# Shaping a nanobody against a CdiI immunity protein

The target is a CdiI immunity protein domain-containing protein from Burkholderiaceae, possibly just one domain of it. The site is a mostly helical surface bordered by loops and rich in acidic side chains.

Target sequence: MNYGTYDNLEQLLMGRFHEDYSIYGNSIPELVHSYNMTPDERAAMLDEITRFELVNSDCLDIAFESLFGCDCDPTLWGHTTASFLDELKHLLRE

Starting nanobody: EVQLLESGGGEVQPGGSLRLSCAASGFTDSTSSPSWYRQAPGKQREWVSHISSSGKTDYAESVKGRFTISRDNAKNTLYLQMSSLRAEDTAVYYCARRNRVGGRVVKVWGQGTLVTVKP

Predicted starting complex, target first:
Amino acid sequence: MNYGTYDNLEQLLMGRFHEDYSIYGNSIPELVHSYNMTPDERAAMLDEITRFELVNSDCLDIAFESLFGCDCDPTLWGHTTASFLDELKHLLRE
Amino acid sequence: EVQLLESGGGEVQPGGSLRLSCAASGFTDSTSSPSWYRQAPGKQREWVSHISSSGKTDYAESVKGRFTISRDNAKNTLYLQMSSLRAEDTAVYYCARRNRVGGRVVKVWGQGTLVTVKP
């Protein structure tokens, strides 16, 4: 099993997208900007998201729900899984 | 069978300190990131802190600077050192850890330990 493959993404979702997210803000940019990342962690997270999308390109929603669903539901933000991940990548490239 | 067992709760005066422990057993995923949550009477459970597999820590703003999360991998035990305690810290404290069952990741909870900060 690939449990450690997405460690940086897991930490972001667990730390900012849990049920008490509103203490950090009310939008995806606010939540992401409040999360401290080194340049290396930022780059690693971009790679993790890209790999996740590549590996799961025809089962993206089910795969995301299976790995991250206990902490994060993109539909609460008005997103599909794909659009949520695109938003994260956009923010990480800033 | 996976289990989480919290201990260390009790009554304390404002400004006091407590150290909570969470012993984990039966987990096969060494990369999971354990967390602390709390639930005050009449309120929803809220996240308090987590520590990553690499040791990166994060805290809710309301406890930052007062609480310290740590872990002892040899004992498979998670700690929360609480200091400068306030009445609003009164809650049942839970540890949580992710576990893989089949192809799914689920969150496992402990039974909770009560912390009471007397007014």

Initially, the binder's CDR2 loop meets target Asp7, Gln11, Met14, Arg16, Asn36 and Glu41, while CDR3 reaches target Glu10, Met14 and the stretch from Glu65 to Asp71. All structures and outcomes here are computed, so experiments might tell a different story. Each round alters the best design so far, called the incumbent.

## Round 1

What happens when we change arginine 98 to lysine in CDR3? Predicted affinity increases, and Lys98 is carried forward.

Lysine keeps the salt bridges to target Glu10 and Asp71 and the packing against Met14 and Cys70, but gives up a hydrogen bond to the target's Leu67 backbone. Binder Trp47 trades contact with target Tyr24 for Gly15. The contacts do not clearly explain the gain.

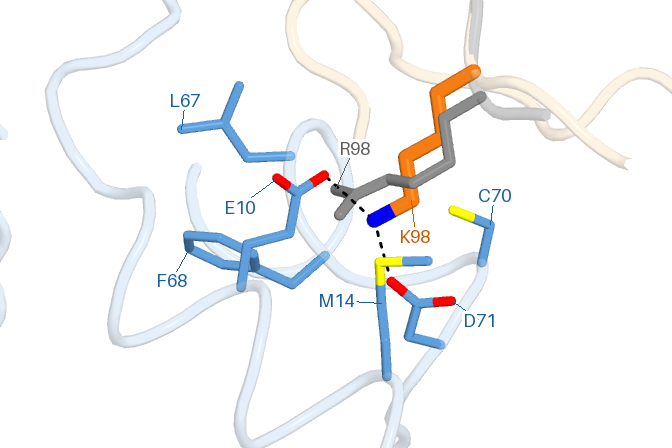
Arginine 98 to lysine near target Glu10, Met14 and Asp71, with the old side chain gray, the new one orange and target residues blue. Each close-up shows one of several predicted models, with close polar atoms joined by dashes; the discussion ignores those that don't recur across predictions.

## Round 2

How does histidine 50 to tyrosine fare in CDR2? The calculation strongly disfavors it.

His50 hydrogen-bonds to target Gln11 and rests against Gln11 and Met14. With tyrosine, the binder cannot be placed reliably. The larger ring may crowd this helix.

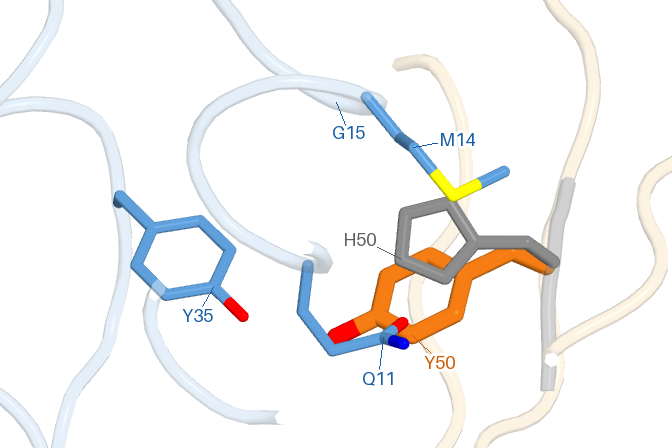
Histidine 50 to tyrosine, overlaid on the earlier pose beside target Gln11 and Met14.

## Round 3

What about aspartate 58 to glycine, also in CDR2? This comes out far behind in the prediction.

Glycine removes the carboxylate that pairs with target Arg16, and no dependable complex emerges. That salt bridge may help hold the binder in position.

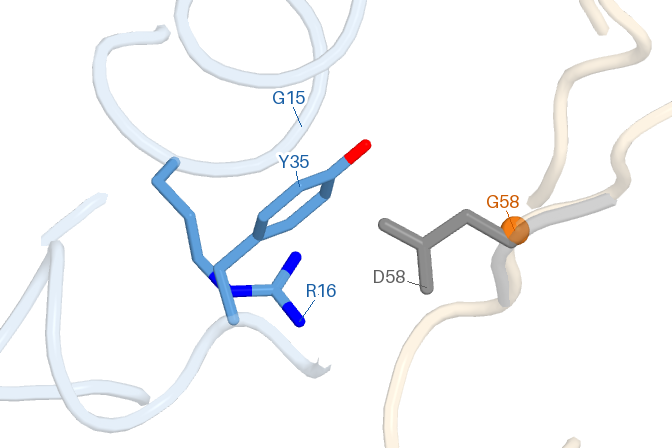
Aspartate 58 to glycine, overlaid on the earlier pose near target Arg16 and Tyr35.

## Round 4

Suppose we change histidine 50 to aspartate: what follows? The variant is predicted to bind better and becomes the incumbent.

Asp50 still hydrogen-bonds to target Gln11 and touches Met14, though it no longer packs against Gln11. Binder Asp58 gains contact with target Tyr35, while binder Trp47 leaves target His18. A compact hydrogen-bond acceptor may fit here more easily than a ring.

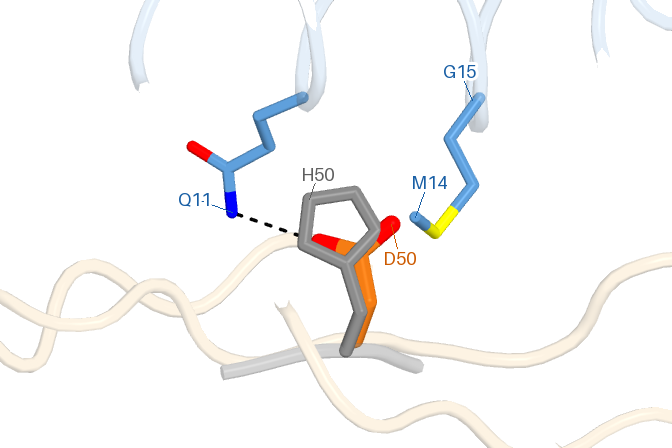
Histidine 50 to aspartate beside target Gln11, Met14 and Gly15.

## Round 5

What does valine 105 to asparagine do in CDR3? Predicted affinity is about the same, so valine stays.

Both residues lie against target Leu67 and pair backbone to backbone with target Ser66. Asparagine adds a hydrogen bond to the Leu67 backbone, and binder Ser33 gains one to target Glu10. The new bonds may only repay the cost of taking polar groups out of water.

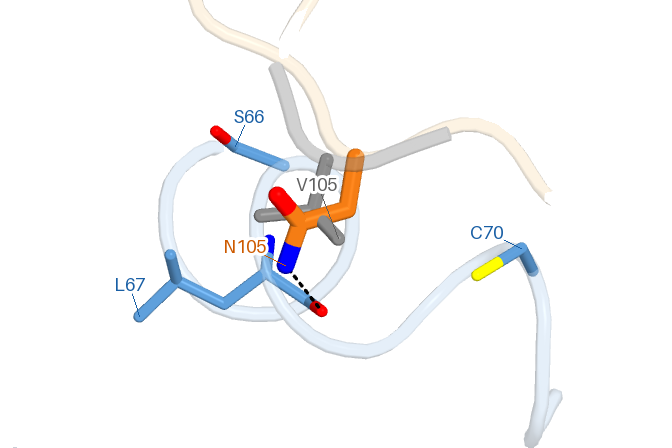
Valine 105 to asparagine beside target Ser66, Leu67 and Cys70.

## Round 6

With Asp50 now in the binder, how does aspartate 58 to glycine fare? It is predicted to bind worse.

The bridge to target Arg16 and the packing against Tyr35 vanish, and target Gln11 is only grazed. Binder Ser53 and Lys56 also lose hydrogen bonds. New bonds from binder Tyr37 and Gln44 to target Met14 and Ser22 suggest a shifted pose, but do not compensate.

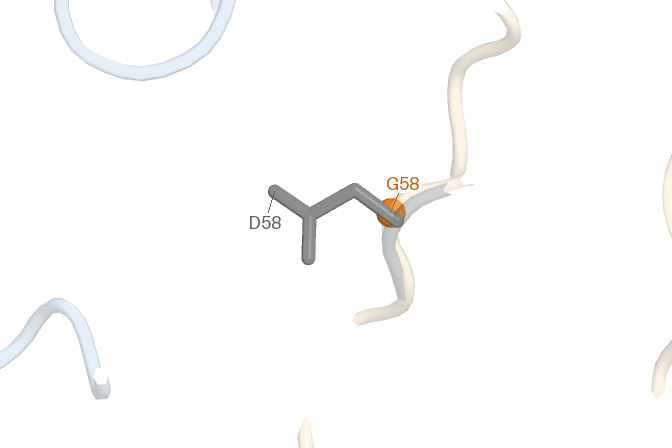
Aspartate 58 to glycine, with the old binder overlaid on the new pose.

## Round 7

What if we combine serine 35 to isoleucine in CDR1 with lysine 98 to tryptophan? The pair is heavily disfavored by the calculation.

Ser35 only brushes target Met14, whereas Lys98 bridges target Glu10 and Asp71. The variant has no trustworthy pose. Replacing that charge with a bulky ring is a plausible cause, but the two changes are not separated.

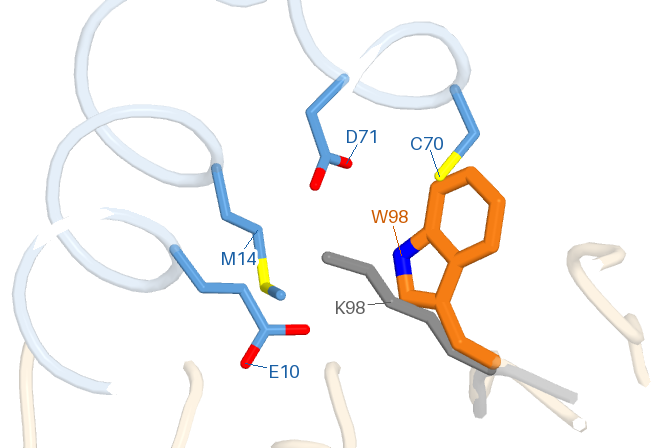
Lysine 98 to tryptophan, overlaid on the earlier pose near target Glu10 and Asp71.

## Round 8

How does the interface respond to aspartate 58 to glutamate? Predicted affinity decreases sharply.

Glutamate still lies against target Gln11 and Tyr35, and even hydrogen-bonds to Tyr35, but the Arg16 salt bridge is gone. Binder Lys56 also loses its contacts with target Tyr35 and Asn36. One extra methylene apparently puts the same charge in a less useful place.

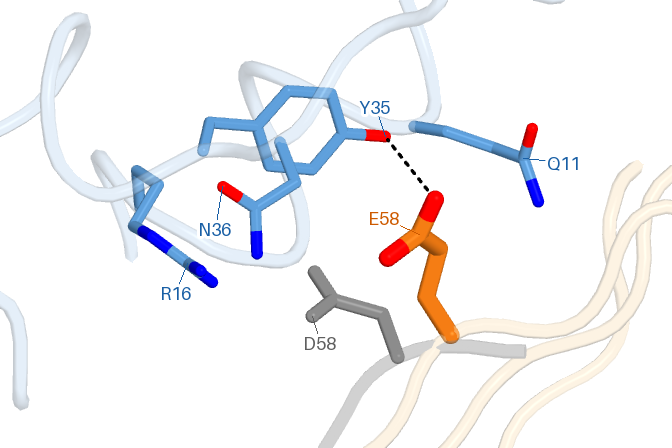
Aspartate 58 to glutamate among target Gln11, Arg16, Tyr35 and Asn36.

## Round 9

What would you expect from serine 54 to valine in CDR2? The prediction is essentially level, and serine remains.

Neither residue makes a lasting contact with the target in this design, which probably explains the indifference.

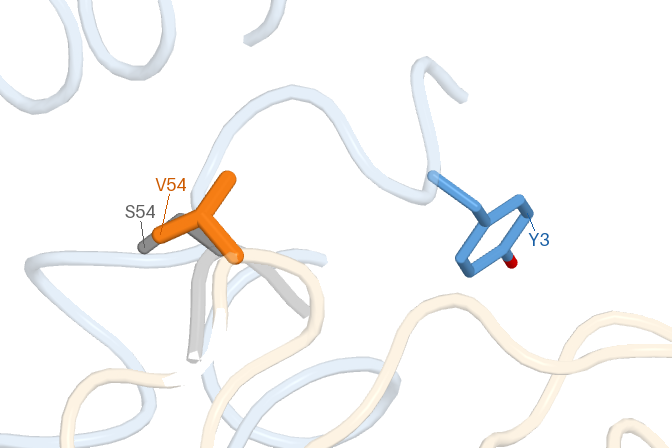
Serine 54 to valine, shown with target Tyr3.

## Round 10

How do serine 32 to glutamate and serine 35 to threonine fare together in CDR1? They come out far behind in the prediction.

The serines only skim target Glu10 and Met14. Now Glu32 settles against target Tyr3, Thr35 against target Met14, and binder Trp47 regains target His18. These added contacts do not explain the loss. Another negative charge near an acidic surface may be costly, though neither change is tested alone.

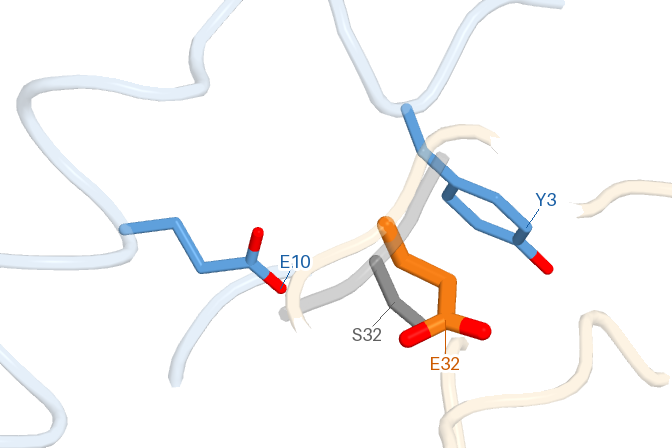
Serine 32 to glutamate near target Tyr3 and Glu10.

## Round 11

What happens if we now return lysine 98 to arginine? The variant is predicted to bind much worse.

Arginine keeps target Glu10 and Cys70 and adds packing against Met14, but lacks the bridge to Asp71. Binder Trp47 again touches target His18. The missing bridge may matter here, yet arginine makes both bridges in the starting design and still trails lysine, so this is at most a partial explanation.

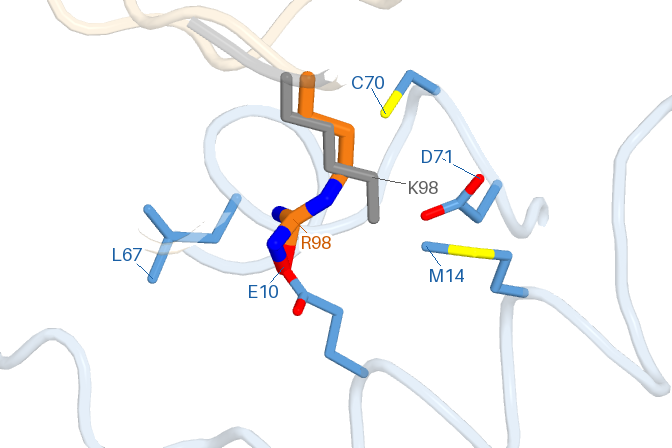
Lysine 98 to arginine among target Glu10, Met14, Cys70 and Asp71.

## Round 12

What comes of serine 53 to isoleucine together with threonine 57 to leucine in CDR2? The calculation favors the pair, and both join the incumbent.

Ser53 hydrogen-bonds to target Asp7; Ile53 does so through its backbone while resting against target Gly4. Binder Ser54 gains hydrogen bonds to Asp7 too, and binder Ser52 packs against target Gln11. Position 57 hardly reaches Gln11 with either residue. The loop seems better seated, but neither change can take sole credit.

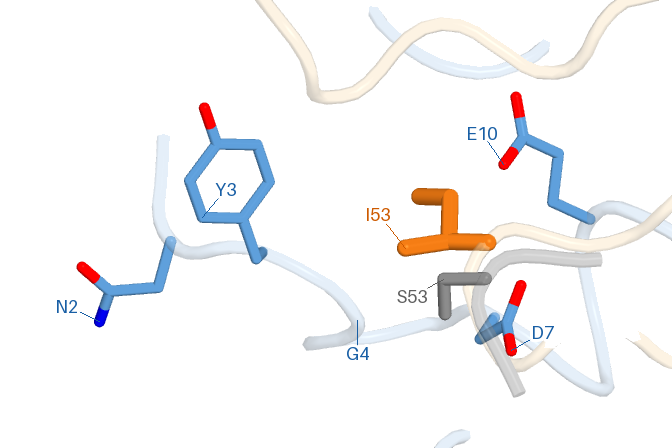
Serine 53 to isoleucine near target Tyr3, Gly4 and Asp7.

## Round 13

In this setting, what does aspartate 50 to tyrosine do? Predicted affinity decreases steeply.

Asp50 hydrogen-bonds to target Gln11 and touches Met14, whereas tyrosine again leaves the binding arrangement uncertain. The predicted order of aspartate, then histidine, then tyrosine suggests limited room.

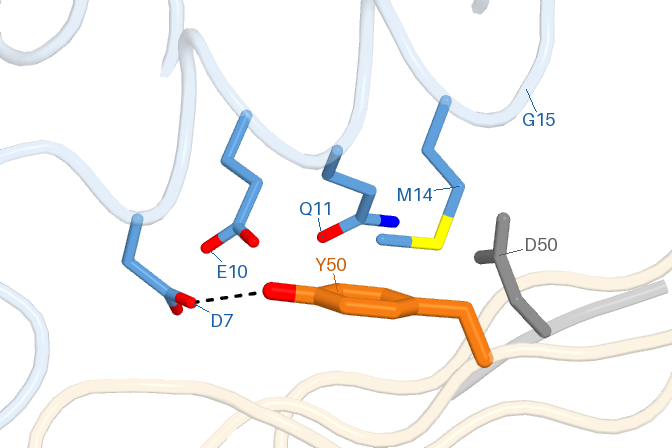
Aspartate 50 to tyrosine beside target Gln11, Met14 and Gly15.

## Round 14

With Ile53 and Leu57 in the binder, where does aspartate 58 to glycine land? It falls far behind in the prediction.

The contacts with target Arg16 and Tyr35 disappear again, and binder Ile53 and Ser54 lose their backbone bonds to target Asp7. Binder Tyr37 and Gln44 find the same hydrogen-bond partners as in round 6. Asp58 appears to support the placement of the whole loop.

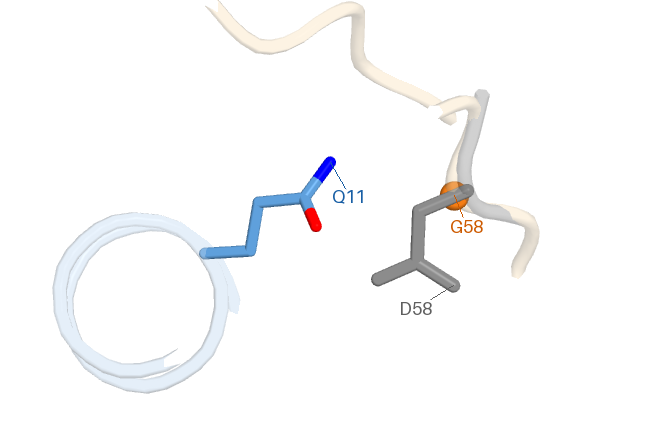
Aspartate 58 to glycine near target Gln11, with the old binder overlaid on the new pose.

## Round 15

What about arginine 104 to lysine plus lysine 107 to leucine in CDR3? The calculation strongly disfavors this combination.

In the incumbent, Arg104 pairs with target Glu65, while Lys107 pairs with target Asp71 and lies against Cys70. The variant yields no convincing complex. Leucine cannot form a salt bridge, and lysine has less reach than arginine, so either change could contribute.

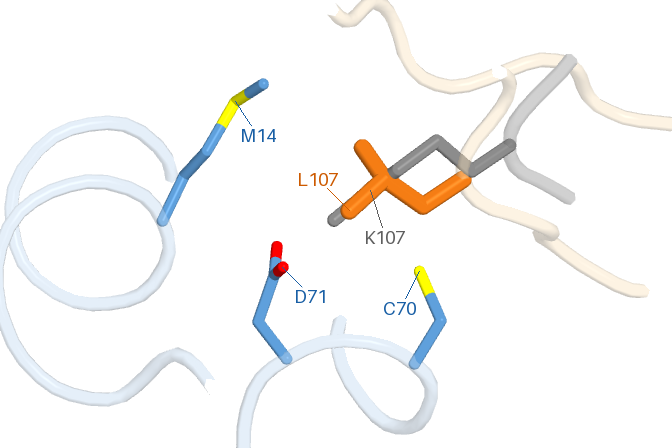
Lysine 107 to leucine near target Met14, Cys70 and Asp71.

## Round 16

How does aspartate 58 to isoleucine compare? It is predicted to bind far worse.

Isoleucine might in principle pack against target Tyr35, but it cannot pair with Arg16, and no reliable pose is found. Together with glycine and glutamate, it suggests that both the charge and the length of aspartate matter.

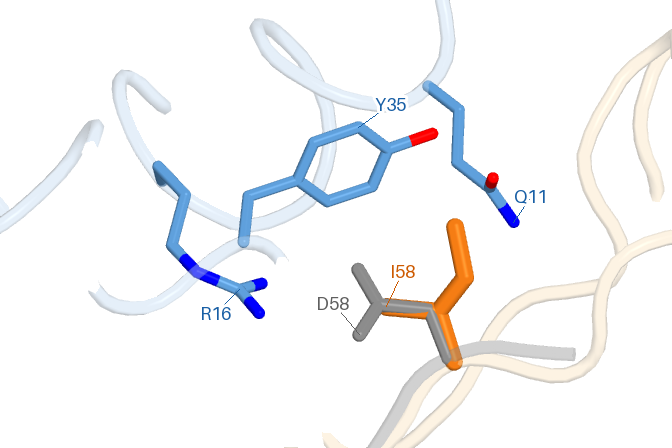
Aspartate 58 to isoleucine, overlaid on the earlier pose near target Gln11, Arg16 and Tyr35.

## Round 17

What does valine 105 to asparagine do in the present incumbent? The calculation has no real preference, and valine is retained.

The backbone bond to target Ser66 and the packing against Leu67 persist, and asparagine again adds a bond to the Leu67 backbone. The contacts the two residues share probably matter more than the extra one.

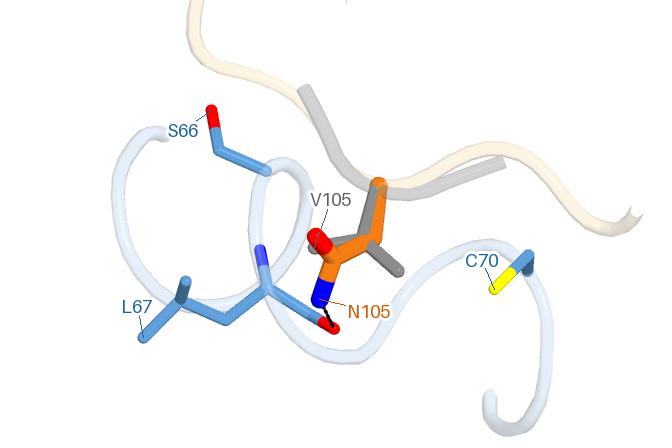
Valine 105 to asparagine alongside target Ser66 and Leu67.

## Round 18

What follows from threonine 31 to serine in CDR1? Predicted affinity hardly moves, so the incumbent stands.

Thr31 only grazes target Asn2, Tyr3 and Glu10, and serine makes no persistent contact. Binder Asp29 picks up target Tyr3, and binder Arg100 bonds to the target's Met1 backbone, without evident benefit. The methyl group seems dispensable.

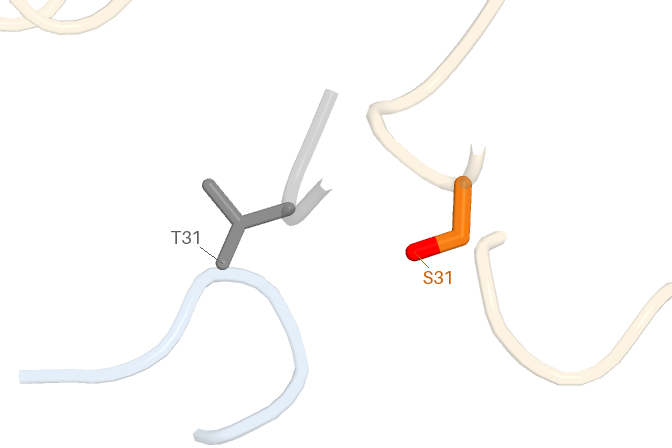
Threonine 31 to serine, with the old binder overlaid on the new pose.

## Round 19

What is the effect of lysine 56 to asparagine in CDR2? Predicted affinity decreases greatly, and lysine stays.

Lys56 forms a salt bridge with target Glu41, lies along Tyr35, hydrogen-bonds to the Asn36 backbone and reaches Gln11 through its own backbone. The variant cannot be positioned with confidence. A short, neutral side chain presumably cannot serve all these partners.

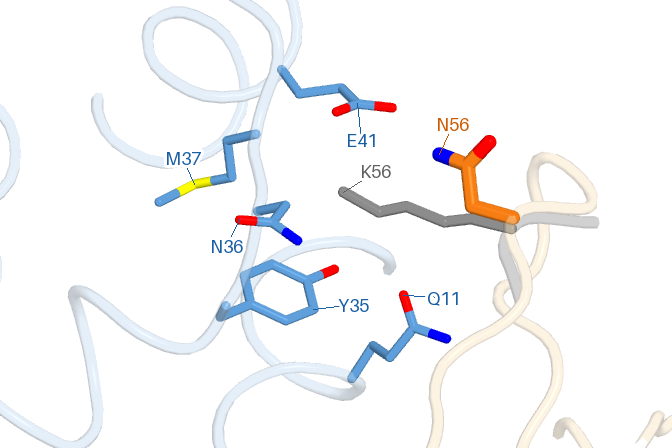
Lysine 56 to asparagine, overlaid on the earlier pose near target Tyr35, Asn36 and Glu41.

## What does this target want from a binder?

The best design is that of round 12, which is predicted to bind far better than the start. It carries histidine 50 to aspartate, serine 53 to isoleucine, threonine 57 to leucine and arginine 98 to lysine.

Final nanobody: EVQLLESGGGEVQPGGSLRLSCAASGFTDSTSSPSWYRQAPGKQREWVSDISISGKLDYAESVKGRFTISRDNAKNTLYLQMSSLRAEDTAVYYCARKNRVGGRVVKVWGQGTLVTVKP

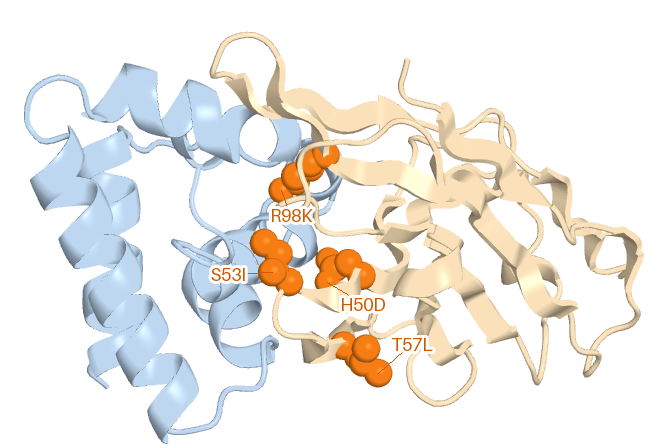
The whole final complex, with the target pale blue, the binder pale orange and side chains that differ from the start as orange spheres.

In CDR2, the predictions favor precisely sized polar residues: Asp50 for target Gln11, Asp58 for target Arg16, and the long, positive Lys56 for target Tyr35, Asn36 and Glu41. They also favor Ile53 and Leu57 as a pair, with binder positions 52 to 54 hydrogen-bonding to target Asp7.

In CDR3, they favor positive charges facing the target's acids: lysine rather than arginine at 98 for Glu10 and Asp71, with Arg104 and Lys107 kept together for Glu65 and Asp71. Binder position 105 offers its backbone to target Ser66 and accepts valine or asparagine.

The calculations argue against tyrosine at binder position 50, against glycine, glutamate or isoleucine at 58, and against asparagine at 56. They also disfavor both paired changes that enlarge Ser35, although its own role is unresolved. Across this site, they tend to favor well-placed charges over simply adding contacts.